# Designing an antibody against the receptor-like kinase SD3-1

The target is the G-type lectin S-receptor-like serine/threonine-protein kinase SD3-1 of Arabidopsis thaliana, possibly represented here by a single domain. The binder is an antibody Fv.

Target sequence: EIQLGSKLVVGENTLWVSNNGDFALGFFNPPGLLNRFSIGIWFNSNSIPYDQRKVVWVAGAGVVVSDNSSYFELTRNGELVLFDSLLGVPVWNSKTNRFSVSSALLRDDGNLVLLKDREEIVWQSFG

Starting design: VH: QVQLQESGPGLVKPSQTLSLTCSFSGFSLSSRGYYVGWIRQPSGKGLEWLAHIYYSGSTYYNPSLKSRLTISKDTSKNQVSLKITSVTAADTAVYFCARVRYDWFRGYSSMDVWGQGTLVTVSS VL: DIQMTQSTSSLSASVGDRVTITCRASQSISNYLSWYQQKPGKAVKLLIYDASNLETGVPSRFSGSGSGTDYTLTISSLQQEDFATYFCQQYDNYPLTFGQGTKLEIK

Folding the sequences together gives this model.
């Protein structure tokens, strides 16, 4: 379960992983772009190379950030924010700051959900 | 084991179209992982990137030459072709093709295997 | 366009010398930089990628360093086969651009 304040940073190669390990959320380089990174969810089998893994969702329909410690954060206000540190601005957010989000979960079906009271889904990536 | 080989006309007259072919072995453009690109080097000068093509068919061109360049692939033959229209003496160079490595997390990395190059001279 | 400058076009050195070749980018390229070796009549060879990573099969006497705009290639003990021209190349942004090269010659 992903706690408020959790952050992924370009270049640190950290991932949010589902409980069964089948899905991962992280930064990746969309092919044909240089120094540009998206947040995506992909099927994450240890037996399948990253270049063959299928992406099932991309934040903001493929918005990108540069490599300058740009980050993706679940803020303490319950928003998912993709921030471009070179430009100094957020490029996408979930718009959930008023939803009383307590945590996030990458489910075993690959759906990223924001939870109220650790139970109620108030936002989801597949919706 | 990975090899790339350029072939071209050697001599081209000004205003004509230059056609180059890169034949390669030991890898394929049938799945993600690589691009194939073209680079040229005029005599005694530096290297200039021209274009590259991805397995999907997506193409990327140096904007300074984009109006004159066409890159294409034939995946079944393991070939990539480059055409340059309306050539002048400034297009005289050794032309290289190269494999370009793609990494999921870091992205476009570098040109990890090159051909030996083929000289093209533009002369009347 | 990002300009890559190798301020030294030619260096003379002897076998066994430590050699440093520099490359400067016109803007920060966040370590998106490769070094290549070119000999006449031979395919260009990748030495270093991502500024400091040694390509498989390249001798450990080659190393890369730098950050931001300033990058170096170092050969710790020059061998006879290392006399060649060396190019840096950035891949931070299109178009891909190369330095003009540094030719390393026998002293």

The site includes the target's loop from N29 to N35, strand residues such as F28 and W42, the helical stretch Y50 to Q52, and a loop carrying D67 and N68. All structures and effects on binding are computer predictions, not measurements.

Antibody residues are marked HC (heavy chain) or LC (light chain), and unmarked residues belong to the target. Numbering runs sequentially along each chain. Each variant is compared with the working design, the best one so far.

## LC D92N and LC L96Y

What happens when LC D92N removes a charge and LC L96Y adds an aromatic ring?

Result: The pair is predicted to destabilize the complex greatly and is dropped. Beforehand, LC D92 lies against N35 and hydrogen-bonds to it, while LC L96 grazes L34. The variant cannot be placed reliably on the target, so there are no new contacts to show which edit is responsible.

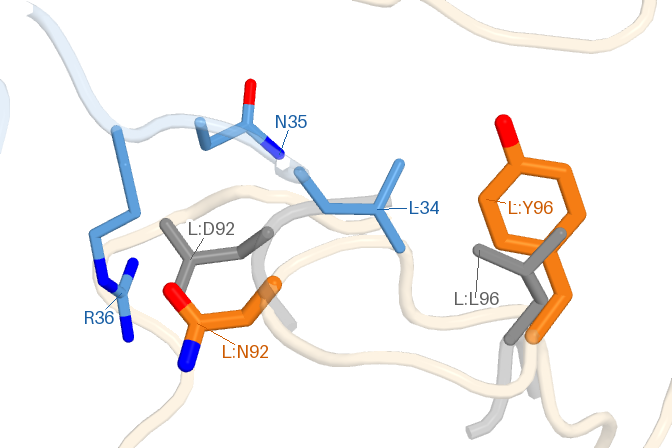
LC D92N and LC L96Y near L34, N35 and R36, with old side chains in gray, new ones in orange and target residues in blue. Here and below, any dashes link polar atoms that lie close in one sampled model; some don't hold up in repeat predictions, and the text doesn't count them.

## HC Y60S, LC D50A and LC L96F

How does the starting design respond to HC Y60S, LC D50A and LC L96F?

Result: These edits are expected to reduce affinity sharply, and none is kept. Originally HC Y60 rests on G32, LC L96 brushes L34, and LC D50 has no lasting contact. Again, no dependable binding arrangement emerges. Both variants so far put a ring at LC 96, which may be too bulky there, though neither isolates that edit.

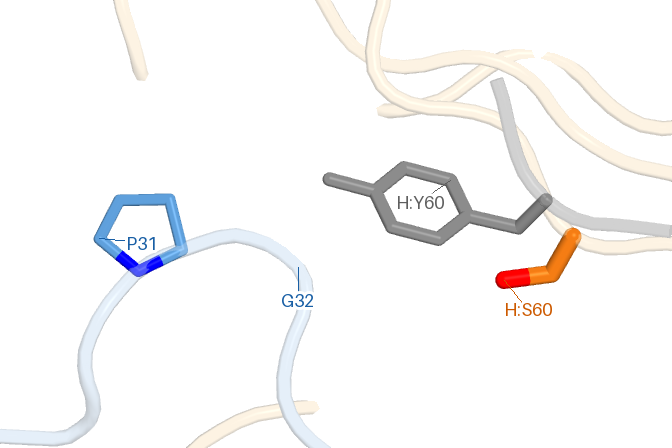
HC Y60S beside target P31 and G32.

## HC S31T, HC Y60S and LC N93D

What does HC Y60S do alongside HC S31T and LC N93D?

Result: Predicted affinity is about the same, so the starting design stays. HC S60 gives up the tyrosine's contact with G32, and HC 31 still has no regular partner. LC D93 keeps a faint contact with L34 and adds one with R36. The ring at HC 60 appears dispensable.

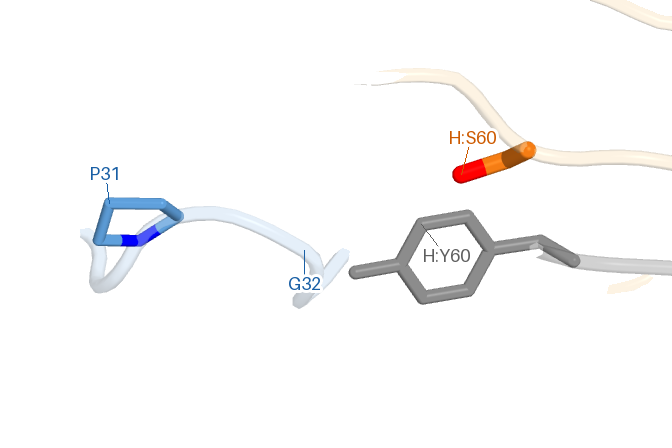
HC Y60S with the target's P31 and G32.

## HC Y60N

How does HC Y60N fare alone?

Result: It is expected to leave affinity essentially unchanged and is not adopted. The smaller asparagine only skims G32, where the tyrosine sits snugly. Elsewhere, HC Y54 loses contact with P31, while HC R32 gains contact with P49.

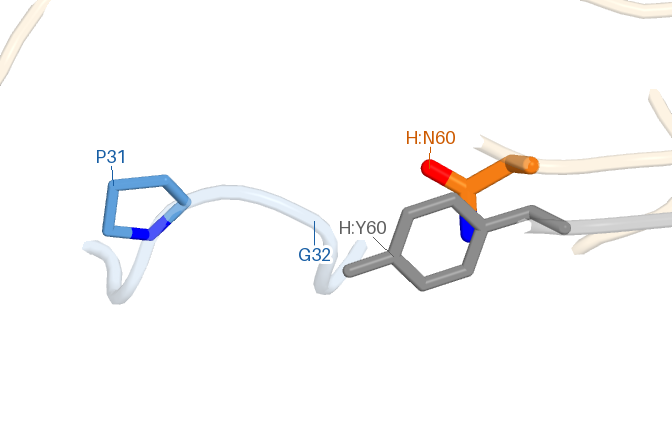
HC Y60N next to target P31 and G32.

## HC R32S, HC S110A and LC D92N

What follows from combining HC R32S, HC S110A and LC D92N?

Result: This variant is predicted to stabilize the complex and becomes the working design. HC S32 still lies against D51 but lacks the arginine's hydrogen bond to its backbone. LC N92 keeps a hydrogen bond to N35, with less packing, and HC 110 makes no lasting contact in either form.

Two charged side chains become neutral while keeping their partners, but the contacts do not explain the gain or single out an edit. The presence of LC D92N here does suggest that LC L96Y drives the first variant's loss.

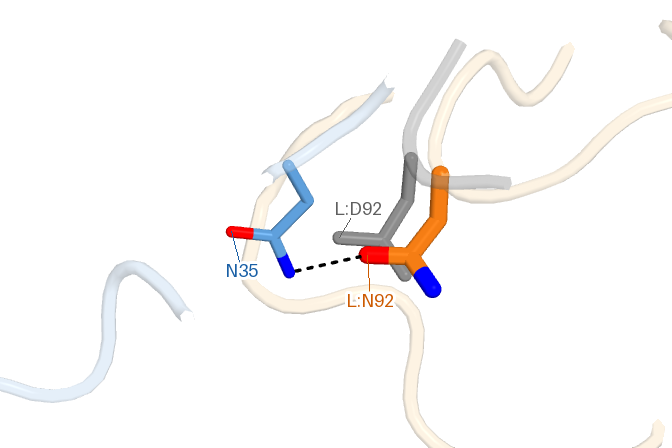
LC D92N beside target N35.

## HC S32R, HC S109T and LC N92D

What if HC S32R and LC N92D restore the charges, together with HC S109T?

Result: The set is expected to reduce affinity greatly and is discarded. HC R32 rests on Y50, whereas the serine contacts D51. LC D92 forms a salt bridge with R36 in place of the hydrogen bond to N35, and HC 109 has no regular partner before or after. LC L96 settles against L34, but LC Y32 loses its hydrogen bond and packing with D67. The charges may favor a shifted fit in this context, although the edits cannot be separated.

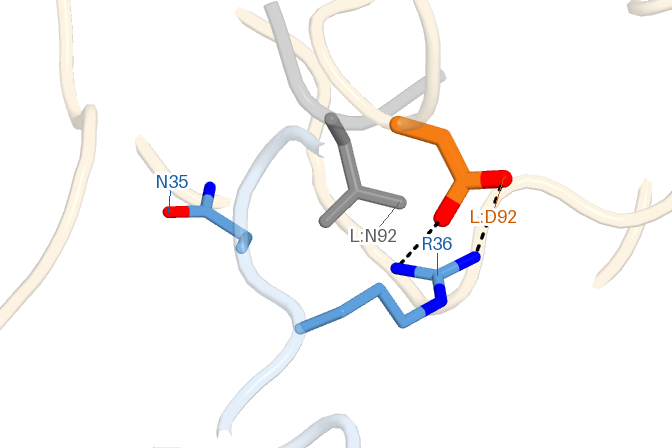
LC N92D with target N35 and R36.

## HC S31T and HC S58I

Do the branched side chains of HC S31T and HC S58I make a difference?

Result: Predicted stability hardly moves, and the working design stands. Neither serine engages the target consistently. HC T31 now brushes Q52 and HC I58 sits against P31, a reasonable nonpolar pairing that brings no clear benefit in this variant.

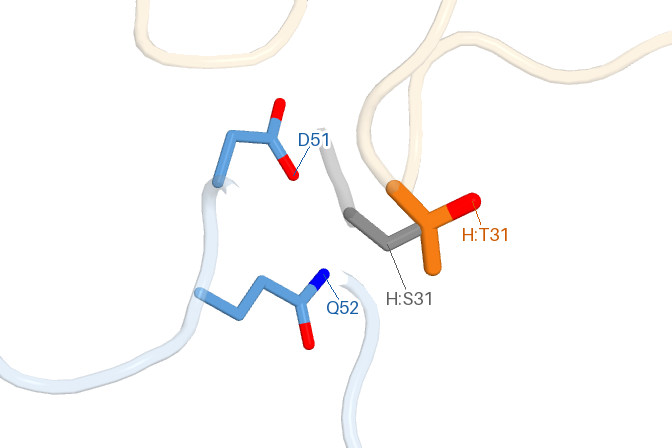
HC S31T near target D51 and Q52.

## HC S58I and HC Y60S

What happens when HC S58I is paired with HC Y60S?

Result: Together they are expected to enhance affinity, and both enter the working design. HC I58 meets the ring of P31, a contact the serine lacks. HC S60 largely withdraws from G32, and LC Y94 gains a hydrogen bond to that glycine's backbone.

Each edit has already appeared in a variant with no net effect, so they may cooperate. Perhaps a smaller residue at HC 60 lets the target loop settle better against the isoleucine.

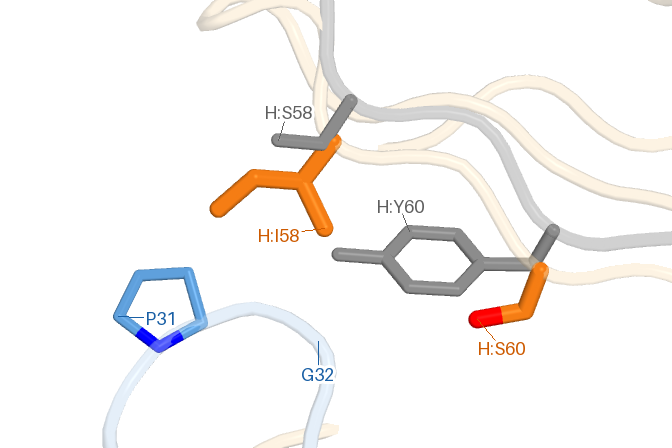
HC Y60S and HC S58I beside target P31 and G32.

## LC Y94L

What is the effect of LC Y94L, which trades a phenol for an aliphatic side chain?

Result: Little change in affinity is expected, so the tyrosine stays. Leucine keeps the nonpolar contact with L34 but loses the packing and hydrogen bond at G32. Elsewhere, HC S30 bonds to Q52 and HC Y55 engages D51, while HC S32 loses a hydrogen bond to D51 and HC Y102 stops packing there. The salt bridge from HC R106 to D67 also goes. These gains and losses may cancel.

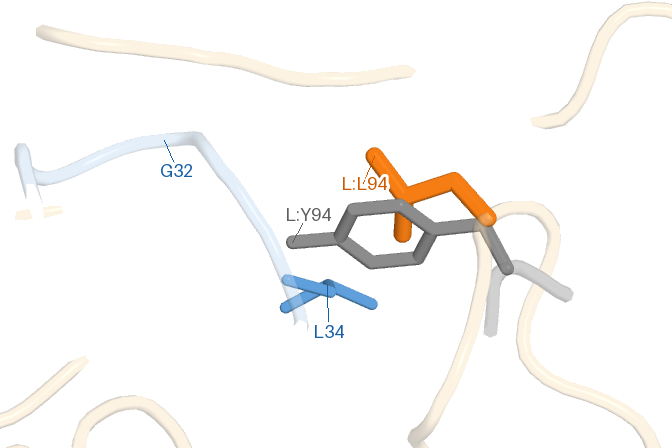
LC Y94L with target G32 and L34.

## HC L29F and HC S60N

How does the working design respond to HC L29F and HC S60N?

Result: The complex is predicted to be about as stable as before, and the pair is set aside. HC N60 lies against G32 and hydrogen-bonds to its backbone, where serine makes only glancing contact. Neither residue at HC 29 holds the target. HC S31 gains a backbone hydrogen bond to Q52, but HC R106 loses its salt bridge with D67, possibly offsetting the new bonds.

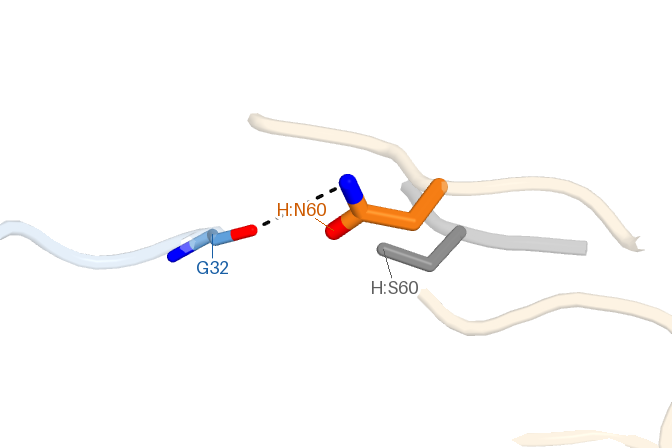
HC S60N next to target G32.

## HC L29F, HC S31T and HC V100I

What comes of enlarging three side chains through HC L29F, HC S31T and HC V100I?

Result: Expected affinity stays level, and the variant is not carried forward. HC 31 goes from grazing Q52 to a backbone hydrogen bond with it, while HC 29 and HC 100 remain without lasting contacts. HC Y55 takes over from HC S32 in bonding to D51. Meanwhile, D67 loses its salt bridge with HC R106 and its hydrogen bond with LC Y32, so one side of the site seems to gain at the other's expense.

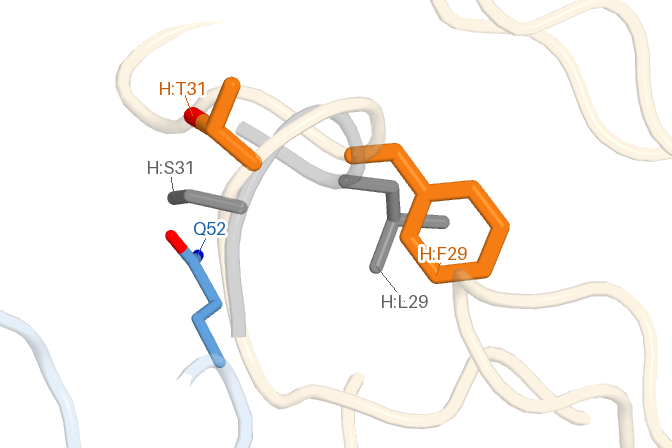
HC S31T and HC L29F, shown with target Q52.

## HC S31T

What does HC S31T do by itself?

Result: It is predicted to leave stability much the same and is not kept. Threonine, like serine, only brushes Q52, and the salt bridge between HC R106 and D67 is lost. The extra methyl group appears to offer little.

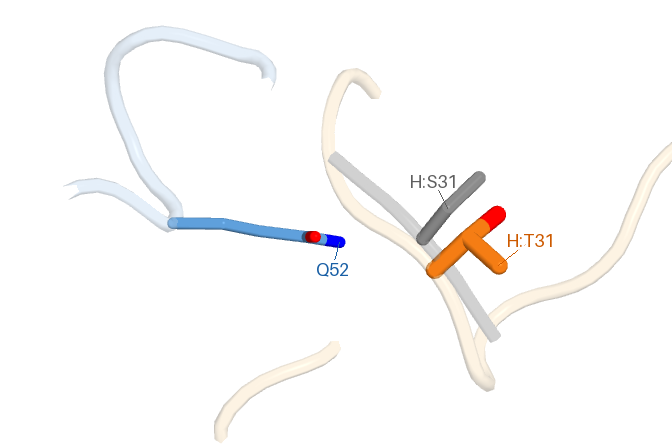
HC S31T beside target Q52.

## HC L29F, HC V100I and HC S109T

How do HC L29F and HC V100I fare with HC S109T?

Result: The three are expected to enhance affinity slightly and join the working design. None of these positions contacts the target consistently, before or after. HC S31 gains a backbone hydrogen bond to Q52 and HC Y55 moves against D51, while HC S32 loses its hydrogen bond to D51. The benefit is probably indirect, perhaps through the shape of the antibody's loops, and cannot be assigned to one edit.

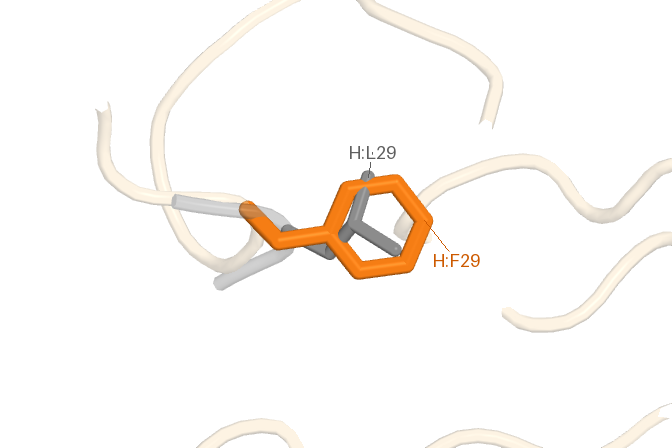
HC L29F, with no target residue near enough to be drawn.

## LC Y32R

What happens when LC Y32R replaces a ring with a positive charge?

Result: No real shift in affinity is predicted, and tyrosine is retained. It lies against both N35 and D67 and hydrogen-bonds to each, whereas arginine rests on N35 and forms a salt bridge with D67. HC S32 gains contacts with D51 and Q52, as HC S31 loses its bond to Q52 and HC Y55 its packing on D51. The charge pair seems roughly to replace what tyrosine supplies.

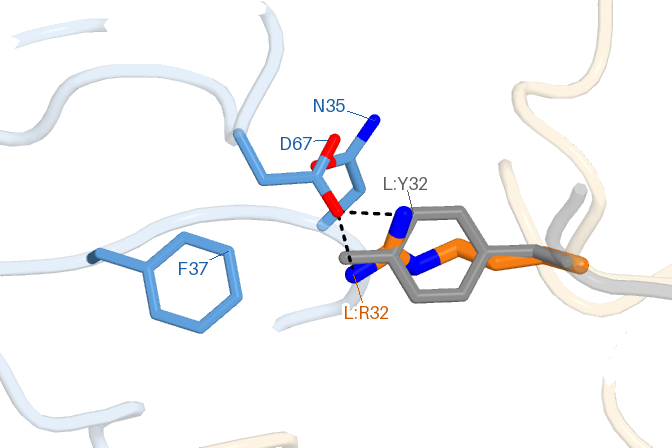
LC Y32R among target N35, F37 and D67.

## LC S30N

Does the longer polar side chain of LC S30N matter?

Result: Predicted stability is about equal, so the edit is left out. Serine skims N35 and N68, while asparagine hydrogen-bonds to N68. That bond may do little more than replace one with water.

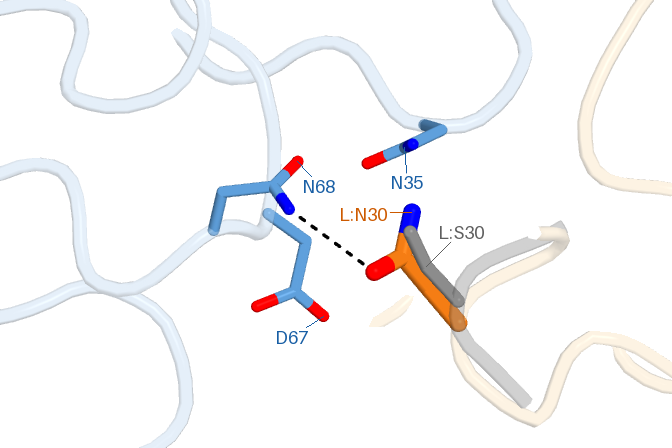
LC S30N near target N35, D67 and N68.

## The final design

The best design carries HC L29F, HC R32S, HC S58I, HC Y60S, HC V100I, HC S109T, HC S110A and LC D92N. Together, these edits are expected to enhance affinity greatly over the start.

Final sequence: VH: QVQLQESGPGLVKPSQTLSLTCSFSGFSFSSSGYYVGWIRQPSGKGLEWLAHIYYSGITSYNPSLKSRLTISKDTSKNQVSLKITSVTAADTAVYFCARIRYDWFRGYTAMDVWGQGTLVTVSS VL: DIQMTQSTSSLSASVGDRVTITCRASQSISNYLSWYQQKPGKAVKLLIYDASNLETGVPSRFSGSGSGTDYTLTISSLQQEDFATYFCQQYNNYPLTFGQGTKLEIK

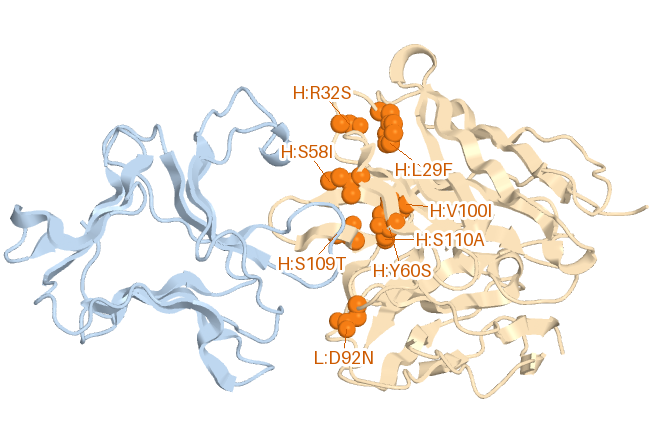
The whole final complex, with the target in pale blue, the binder in pale orange and side chains that differ from the start as orange spheres.

## What this target wants from a binder

The modelled interface centers on aromatic residues in the third heavy-chain binding loop, none of which is tested by an edit. HC W104 and HC F105 cover the patch around W42 and Y50, HC Y102 and HC W104 bond to the backbone of N29, and HC Y108 rests on L34. Around them, tyrosines supply hydrogen bonds: HC Y54 and HC Y55 to D51, HC Y35 and LC Y94 to G32, and LC Y32 to N35 and D67. HC R106 also pairs with D67.

The predictions favor a nonpolar isoleucine at HC 58 against P31, combined with serine or asparagine at HC 60. They also favor neutral HC S32 and LC N92, as a set with HC A110, and slightly favor the bulkier trio of HC F29, HC I100 and HC T109. Leucine at LC 94 and arginine at LC 32 are tolerated, and an extra hydrogen bond is no assurance of a gain. They argue against aromatic residues at LC 96 and against restoring the charges at HC 32 and LC 92, though both cautions rest on variants with several edits.